A nanobody against a sigma-70 region 3 domain protein

The starting design is a 116-residue nanobody that sits against a largely helical face of its target, a sigma-70 region 3 domain protein from Eubacteriales. Every structure and every change in binding described here is computed, not measured.

Target sequence: MHDDFYQMYLEEMGNIPPCTRDEQERLLKEAAEGRKEAKKRLVEGNLRTALEYAREYDGRGVLITDLVQEANMALMMAVEEFSAMENGRLAFDSFTGRKIREALTAAVEEQQSACQTGEELAARVNVLQKVSQALAGELGREATVEELADKMKMSVEEIKGIMKMAMDAMSMNAETMDLEALAEVEGIEITEDEAAEDYDYEE

Starting nanobody: QVQLVESGGGLVRTGGSLRLSCAASGSISRINAFKWYRQAPGLQREWIATIARRYSTVYASSVEGRFTGSRENEETVYLYLNNLEPEDTAVYYCEVIIGKLLPSYWGQGTQVTVSS

Predicted structure:
């Protein structure tokens, strides 16, 4: 049951044949002419290569499904960039490989930086939770976001921003944070769509 | 579920300018890229620009230097059409790319007509 989405991806990708050398050369010419279907086929026909690159970066703090998404985006953008070039002598495989590795390296570095920021965010959320509990004890009811903001000498937007960043950061693993308790402070809704969709790590 | 609305087309004289917009709604996934295309009567659809997260905008050579793409926010992009010529007359389409497998969705198009 672990990683069912990754297994589904492998099955779907396994049904898509890689480009042959001759097919790729034809498709590159068609893509340079701006043909959408050629660009789409170039991406599809190189998904296995993108997966191989993504696997090289596994175990460095980014989920394999996120690495695959970054590799596939880099592949798509490499096809767009290569097709916009007026030089047909560039080696497509070397160009795309370099772009994919650059994107995967950036994703790992961003995650490592966000890990440090995540520790700072967790500390801020812990303080917020403790103040909320203390204020509820004083008031005999749940504090509003405005009351919490006043107690902490922060704006309402800052507190809502912390809550949103916490929910975004925990979209894959809500177990490390008490998101329901945070949402109850102001009645902020936490939707499954937001939690399920946010596999990308952002600044 | 994803809906795209292109707008901003219209009639303009040669040398004029327009701003097209593409707004996505109902999206649950993070939008990875917006692509602009155009289709003149009797011709094949032509890719003209790609606006993607974390990437510089890429342009077709036919429009580079005259058209500028920008992202207003997560769901909206603009395409600024400058120094328009009659050959730029076409229906302009937006495509969004979302999710891990990069599925895409298309809008209905907006007409741009450049008179001489």
């Amino acid at each position: 049951m672990h990683d069912d989405f990754y297994q589904m991806y492998l099955e779907e990708m396994g049904n898509i044949p890689p480009c042959t050398r001759d097919e790729q050369e034809r498709l590159l010419k068609e893509a340079a002419e701006g043909r959408k279907e050629a660009k789409k086929r170039l991406v599809e026909g190189n998904l296995r290569t993108a997966l191989e690159y993504a696997r090289e970066y596994d175990g460095r703090g980014v989920l394999i499904t996120d690495l695959v998404q970054e590799a596939n985006m880099a592949l798509m953008m490499a096809v767009e960039e290569f097709s916009a070039m007026e030089n047909g002598r560039l080696a497509f495989d070397s160009f795309t490989g370099r772009k994919i590795r650059e994107a995967l390296t950036a994703a790992v570095e961003e995650q490592q930086s966000a890990c440090q920021t995540g520790e700072e965010l967790a500390a801020r959320v812990n303080v917020l939770q403790k103040v909320s509990q203390a204020l509820a004890g004083e008031l005999g009811r749940e504090a509003t976001v405005e009351e919490l903001a006043d107690k902490m000498k922060m704006s309402v937007e800052e507190i809502k921003g912390i809550m949103k960043m916490a929910m975004d950061a925990m979209s894959m693993n809500a177990e490390t944070m008490d998101l329901e308790a945070l949402a109850e402070v102001e009645g902020i809704e936490i939707t499954e769509d937001e939690a399920a969709e946010d596999y990308d790590y952002e600044e | 579920q994803v809906q795209l609305v292109e707008s901003g087309g219209g009639l303009v004289r040669t040398g004029g300018s327009l701003r097209l917009s593409c707004a996505a709604s109902g999206s649950i996934s993070r939008i990875n890229a917006f692509k602009w295309y155009r289709q003149a009567p009797g011709l094949q659809r032509e890719w003209i620009a790609t606006i993607a997260r974390r990437y510089s905008t890429v342009y077709a050579s036919s429009v580079e230097g005259r058209f500028t793409g920008s992202r207003e926010n997560e769901e909206t992009v603009y395409l600024y059409l400058n120094n328009l010529e009659p050959e730029d007359t076409a229906v302009y389409y937006c495509e969004v790319i979302i999710g891990k497998l990069l599925p895409s969705y298309w809008g209905q198009g907006t007409q741009v007509t450049v008179s001489s």

Residues are numbered sequentially along each chain, not by an antibody scheme. The binder's three loops gather around the target's Met73, Met76 and Met77. CDR1 contributes Asn32 and Lys35, CDR2 contributes Thr50, Ala52 and Tyr55, and CDR3 contributes Ile97 and Leu102. Around this nonpolar patch, salt bridges join binder Lys35 to target Glu80, binder Arg54 to target Glu70 and Glu110, and binder Glu95 to target Lys36. Each candidate is made from, and compared with, the best design so far, called the baseline.

1. Tyr59Met replaces a CDR2 tyrosine that only grazes target Ala84. The variant is predicted to bind the target about equally well, and the baseline stays. Methionine is just as marginal a contact, which suggests that the ring contributes little. Elsewhere, the backbone of binder Lys100 gains a hydrogen bond to target Asn72.

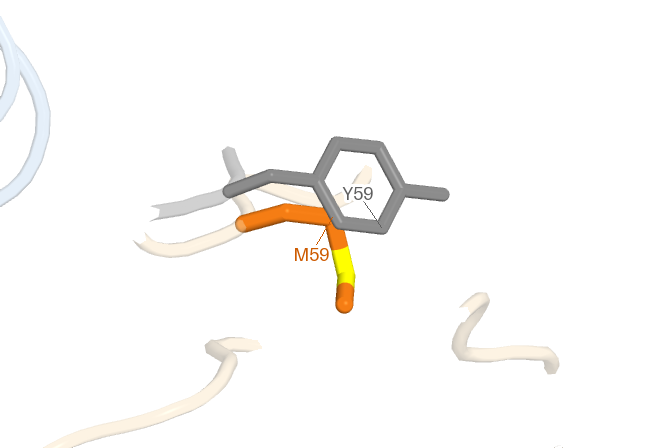
Tyr59Met, with the old side chain gray and the new one orange; target residues, blue in close-ups, are too distant to appear here. Each close-up shows one of several predicted models, with close polar atoms joined by dashes; the text goes by what most predictions agree on, which may be fewer bonds.

2. Ser29Phe/Asn32Leu alters CDR1, where Ser29 has no lasting target contact and Asn32 hydrogen-bonds to target Gln69 while resting against Met73. The change greatly decreases predicted affinity and is dropped. No reliable bound structure emerges. Leucine cannot make the amide's hydrogen bond, a plausible cost, although the two mutations are not tested separately.

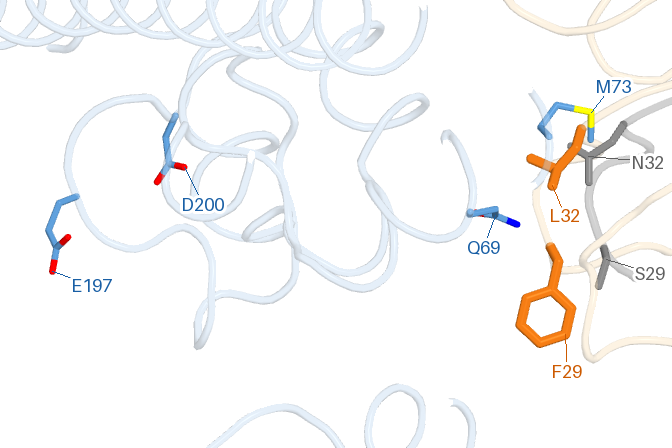
Ser29Phe/Asn32Leu with target Gln69, Met73, Glu197 and Asp200.

3. Arg30Thr/Ser56Ile changes two peripheral residues: Arg30 in CDR1 brushes target Asp200, and Ser56 in CDR2 brushes target Met77. This sequence is modelled to bind far more loosely and is set aside. Its placement on the target is uncertain, and such faint original contacts do not explain so large a loss.

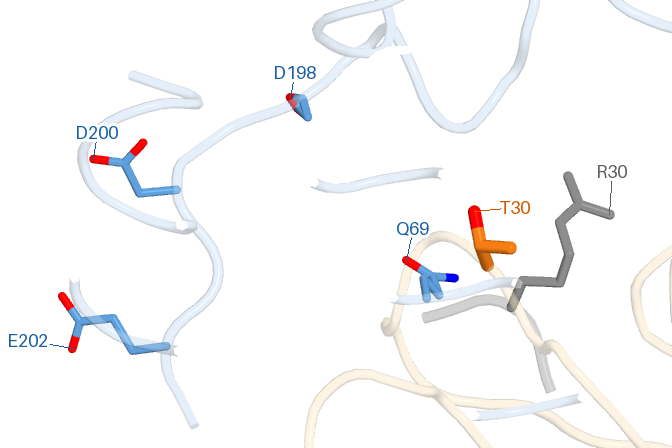
Arg30Thr with target Gln69, Asp198, Asp200 and Glu202.

4. Leu102Asn puts an amide in place of the CDR3 leucine lying against target Asn72 and Met73. Per the model, the mutation sharply lowers affinity, so leucine stays. No dependable pose is found. Because the two side chains are of broadly similar size, the likely cause is the loss of nonpolar surface beside the methionine patch.

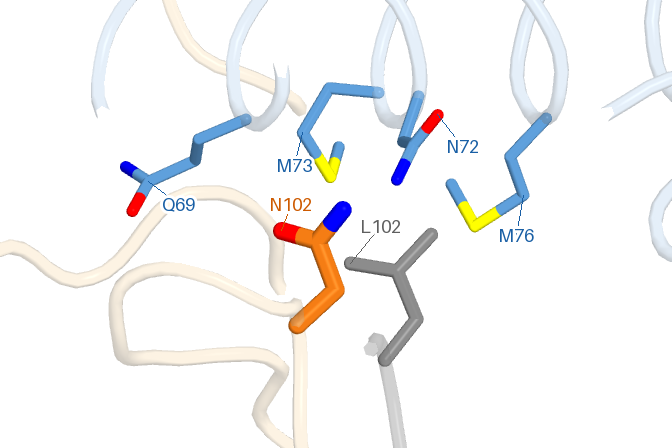
Leu102Asn with target Gln69, Asn72, Met73 and Met76.

5. Tyr55Leu exchanges the CDR2 ring that rests on target Met77 for a branched aliphatic group. The variant is expected to bind far worse and is not kept. It cannot be placed with confidence. Aromatic rings pair well with methionine sulfur, and the result suggests that nonpolar character alone is not enough here.

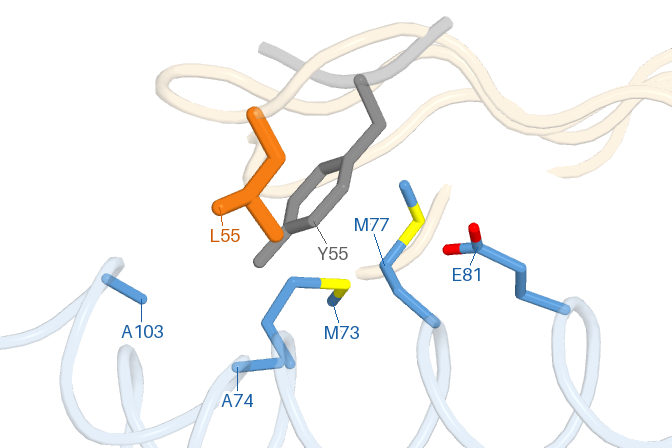
Tyr55Leu with target Met73, Ala74, Met77, Glu81 and Ala103.

6. Thr50Ile/Tyr55Ile changes two CDR2 residues that touch target Met77, with Thr50 also meeting target Glu80. Computed affinity decreases steeply, and the baseline stands. There is no trustworthy structure to inspect. Removal of the ring may again be responsible, though a cost from Ile50 cannot be excluded.

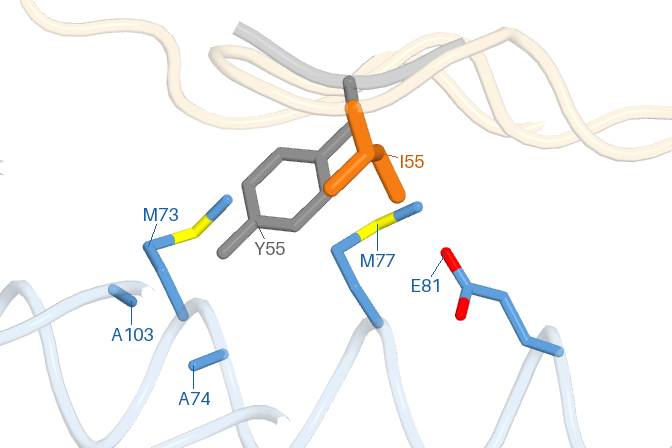
Tyr55Ile, laid onto the baseline pose, with target Met73, Ala74, Met77 and Ala103.

7. Arg54Asn/Gly99Tyr replaces the CDR2 arginine paired with target Glu70 and Glu110, along with a CDR3 glycine that skims target Gln69. The sequence is predicted to bind much more loosely and is discarded. Its bound arrangement is unresolved. Neutral asparagine cannot form the salt bridges, and tyrosine may crowd or strain the loop, so either mutation could account for the loss.

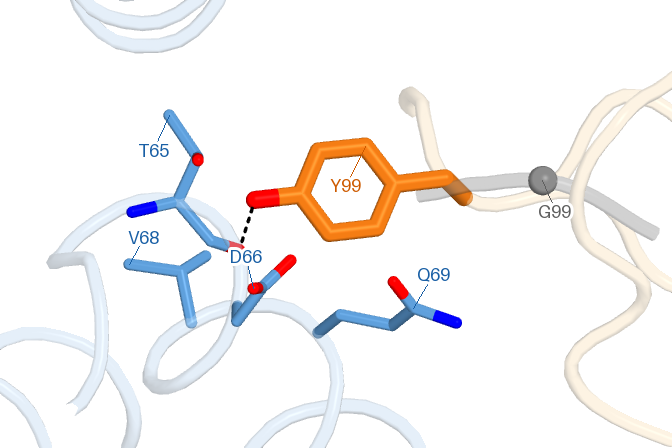
Gly99Tyr with target Thr65, Asp66, Val68 and Gln69.

8. Arg30Thr/Ile97Gly shortens the CDR1 arginine near target Asp200 and removes the CDR3 side chain covering target Met76. Per the model, the pair lowers affinity, and neither mutation is retained. No convincing complex results. Glycine would leave Met76 less covered and the loop more flexible, but its effect is not separated from that of Thr30.

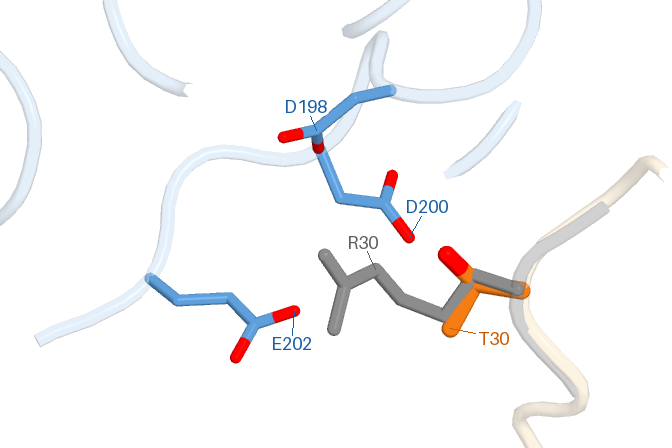
Arg30Thr, laid onto the baseline pose, with target Asp198, Asp200 and Glu202.

9. Ile98Met changes a CDR3 residue that makes no persistent contact with the target. The variant is predicted to bind better and becomes the baseline. Methionine finds no steady partner either, so the contacts do not explain the gain. An unbranched side chain may let the loop settle more favorably.

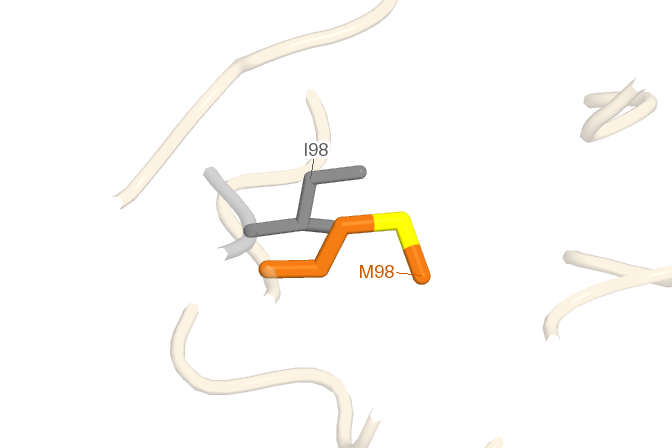
Ile98Met, with no target residue near enough to be drawn.

10. Ala33Val enlarges a CDR1 residue that lies just within reach of target Met73 and Met76. The change decreases modelled affinity, and alanine stays. Valine does press on both methionines, while binder Ile31 meets target Gln69 and Glu70 and binder Arg53 pairs with Glu70. However, binder Asn32 loses its Gln69 hydrogen bond and its Met73 contact, and binder Lys100 leaves Gln69. The added bulk appears to displace its neighbors.

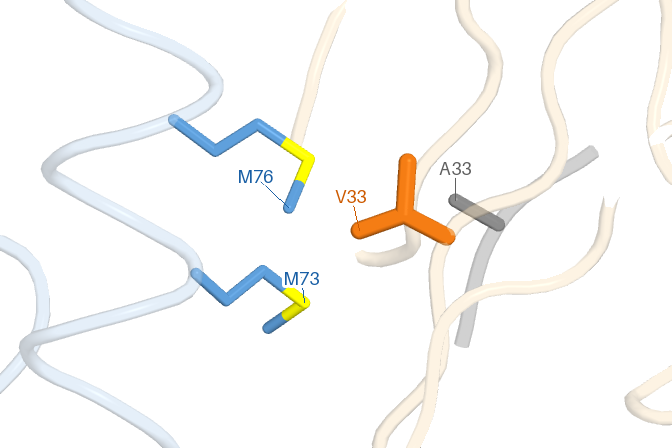
Ala33Val with target Met73 and Met76.

11. Arg54His/Tyr55Glu changes adjacent CDR2 residues, the first bridging target Glu70 and Glu110 and the second lying on target Met77. The sequence is expected to bind far more loosely and is rejected. No pose is well supported. Probably the loop suffers from losing both a firm positive charge and the ring over Met77, while bringing a carboxylate toward an acidic rim.

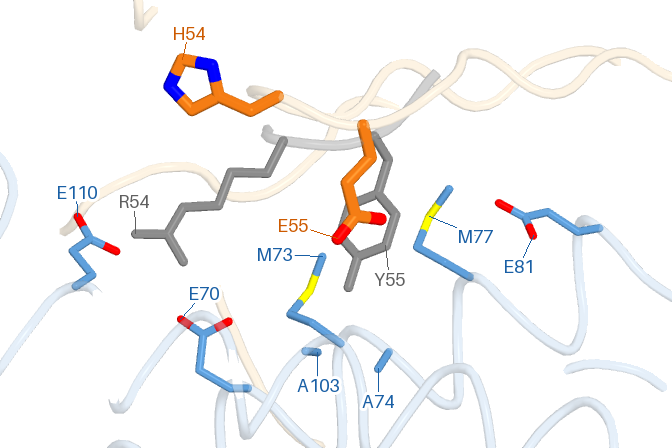
Arg54His/Tyr55Glu, laid onto the baseline pose, with target Glu70, Met73, Met77, Glu81 and Glu110.

12. Ser29Phe/Pro103Lys alters one residue in CDR1 and one in CDR3, neither in steady contact with the target. Per the model, the pair boosts affinity, and both mutations enter the baseline. The new side chains also lack lasting contacts, leaving the gain unexplained and the credit unassigned. That Phe29 is tolerated here does point toward Asn32Leu as the problem in candidate 2.

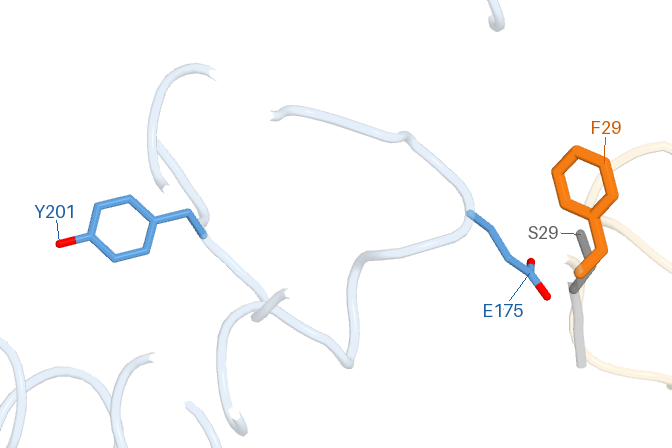
Ser29Phe with target Glu175 and Tyr201.

13. Lys100Leu replaces a CDR3 lysine that, in the current baseline, forms a salt bridge with target Asp66 and leans on Gln69. The variant is computed to bind better and is carried forward. Leucine keeps the Gln69 contact, reaches target Tyr9, and hydrogen-bonds through its backbone to target Asn72. Binder Leu101 gains target Met13 and binder Glu95 regains its bridge to target Lys36, while binder Trp47 and Thr50 lose hydrogen bonds to target Glu80, and Thr50 its packing there. Nonpolar contact near Tyr9 seems worth more than the polar interactions given up.

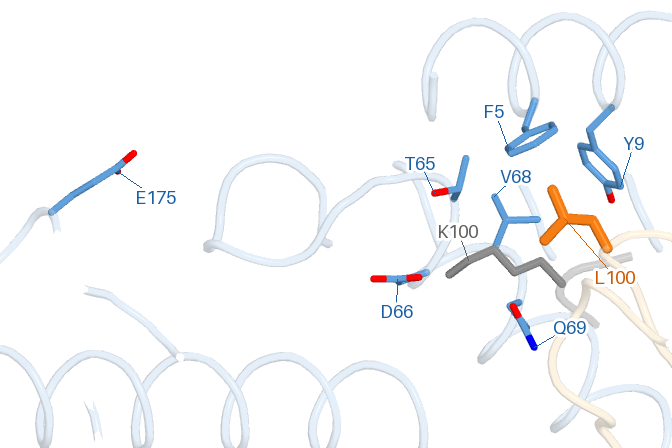
Lys100Leu with target Phe5, Tyr9, Asp66, Val68 and Gln69.

14. Tyr55Phe/Leu102Pro changes CDR2 and CDR3 together. Tyr55 now lies on target Met77 and hydrogen-bonds to the backbone of target Ala74, while Leu102 touches target Asn72 and Met76. The change greatly decreases predicted affinity and is not adopted. Phe55 contacts target Ala74, Met77 and Lys99, but Pro102 keeps only Met76. Binder Lys35, Tyr37 and Trp47 lose packing contacts as Ile28, Arg30 and Arg53 find new partners. Proline, short and conformationally restricted, may reshape CDR3 and shift the whole binder.

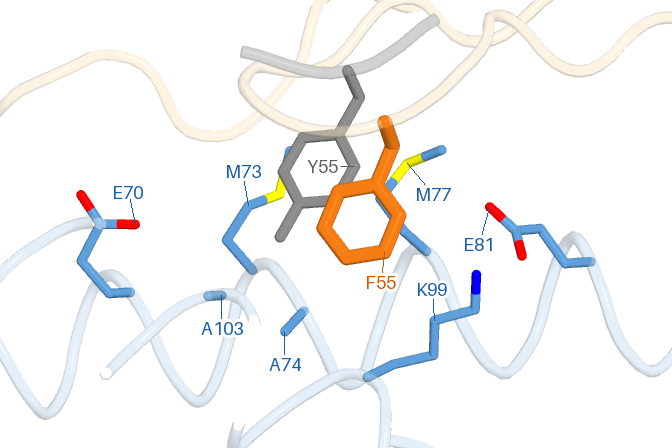
Tyr55Phe with target Met73, Ala74, Met77, Lys99 and Ala103.

15. Tyr55Phe/Val58Ile removes the hydroxyl bonded to target Ala74 and lengthens a CDR2 valine that scarcely reaches target Met77 and Glu81. The sequence is modelled to bind more tightly and becomes the baseline. Phe55 nestles among target Met73, Ala74, Met77 and Ala103, and Ile58 lies against target Met77, Glu80 and Glu81. Binder Arg54 and Leu102 add packing on target Glu70 and Met73 respectively, though binder Lys35 leaves Met76. Fuller coverage of the patch is the likely reason, with neither mutation isolated. The result also implicates proline in candidate 14.

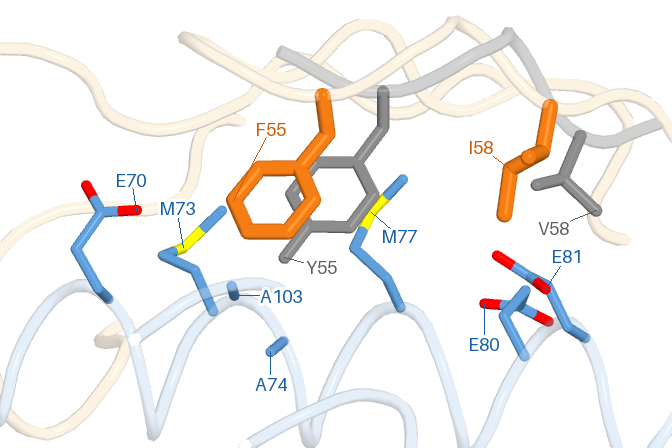
Tyr55Phe/Val58Ile with target Met73, Ala74, Met77, Glu80, Glu81 and Ala103.

16. Leu100Asn/Leu102Gln substitutes amides for two CDR3 leucines, the first touching target Tyr9 and Gln69, the second target Asn72, Met73 and Met76. Per the model, affinity falls sharply, and both leucines stay. Asn100 preserves the earlier contacts and adds target Val68. Gln102 hydrogen-bonds to the Asn72 backbone but loses both methionines, and new contacts from binder Arg30, Ala33 and Lys35 do not compensate. As in candidate 4, polarity at position 102 is the probable cost, although position 100 may contribute.

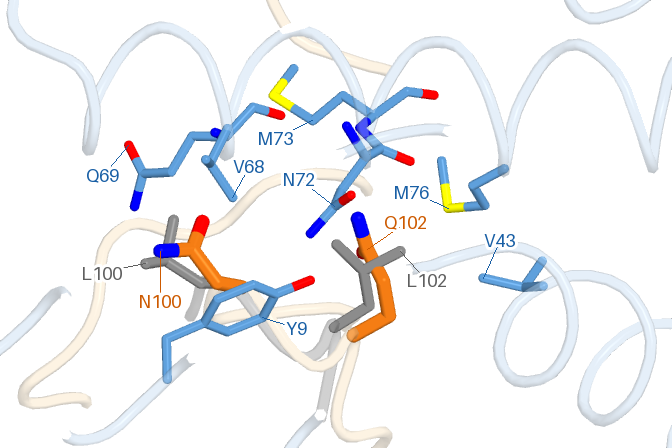
Leu100Asn/Leu102Gln with target Tyr9, Val68, Gln69, Asn72, Met73 and Met76.

The best design overall is candidate 15, which carries Ser29Phe/Tyr55Phe/Val58Ile/Ile98Met/Lys100Leu/Pro103Lys. It is predicted to bind far better than the starting design, and its interface is modelled with confidence.

Final sequence: QVQLVESGGGLVRTGGSLRLSCAASGSIFRINAFKWYRQAPGLQREWIATIARRFSTIYASSVEGRFTGSRENEETVYLYLNNLEPEDTAVYYCEVIMGLLLKSYWGQGTQVTVSS

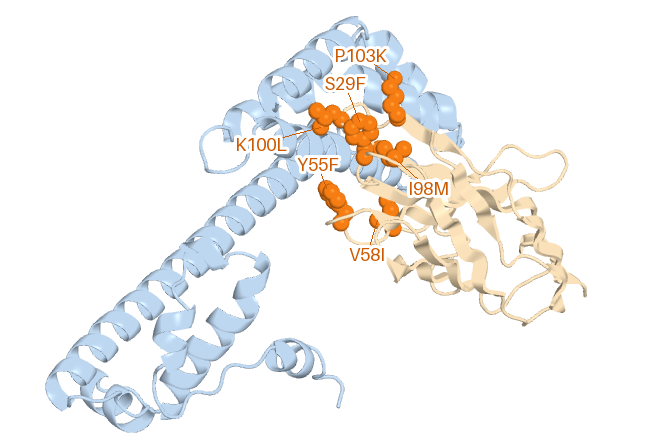
The final complex, with the target pale blue, the binder pale orange and the side chains that differ from the start as orange spheres.

The predictions favor a binder that covers target Met73, Met76 and Met77 with well-fitted nonpolar groups: an aromatic ring at binder position 55 and leucine at 102, supported by isoleucines at 58 and 97. Leucines at 100 and 101 extend this surface toward target Tyr9 and Met13. Around the edge, the favored designs keep complementary charges, with binder Arg54 facing target Glu70 and Glu110, binder Lys35 facing Glu80, and binder Glu95 facing Lys36, which the framework's Tyr37 and Trp106 also touch. Binder Met98 and the Phe29/Lys103 pair are favored without any steady contact.

The predictions argue against aliphatic or acidic replacements for the ring at 55, an amide or proline at 102, and extra bulk at 33. Less directly, since the evidence comes from paired mutations, they also argue against giving up binder Asn32, Arg54 or Ile97. On this target, a new hydrogen bond or an added contact appears to be worth little if it disturbs the fit over the methionines.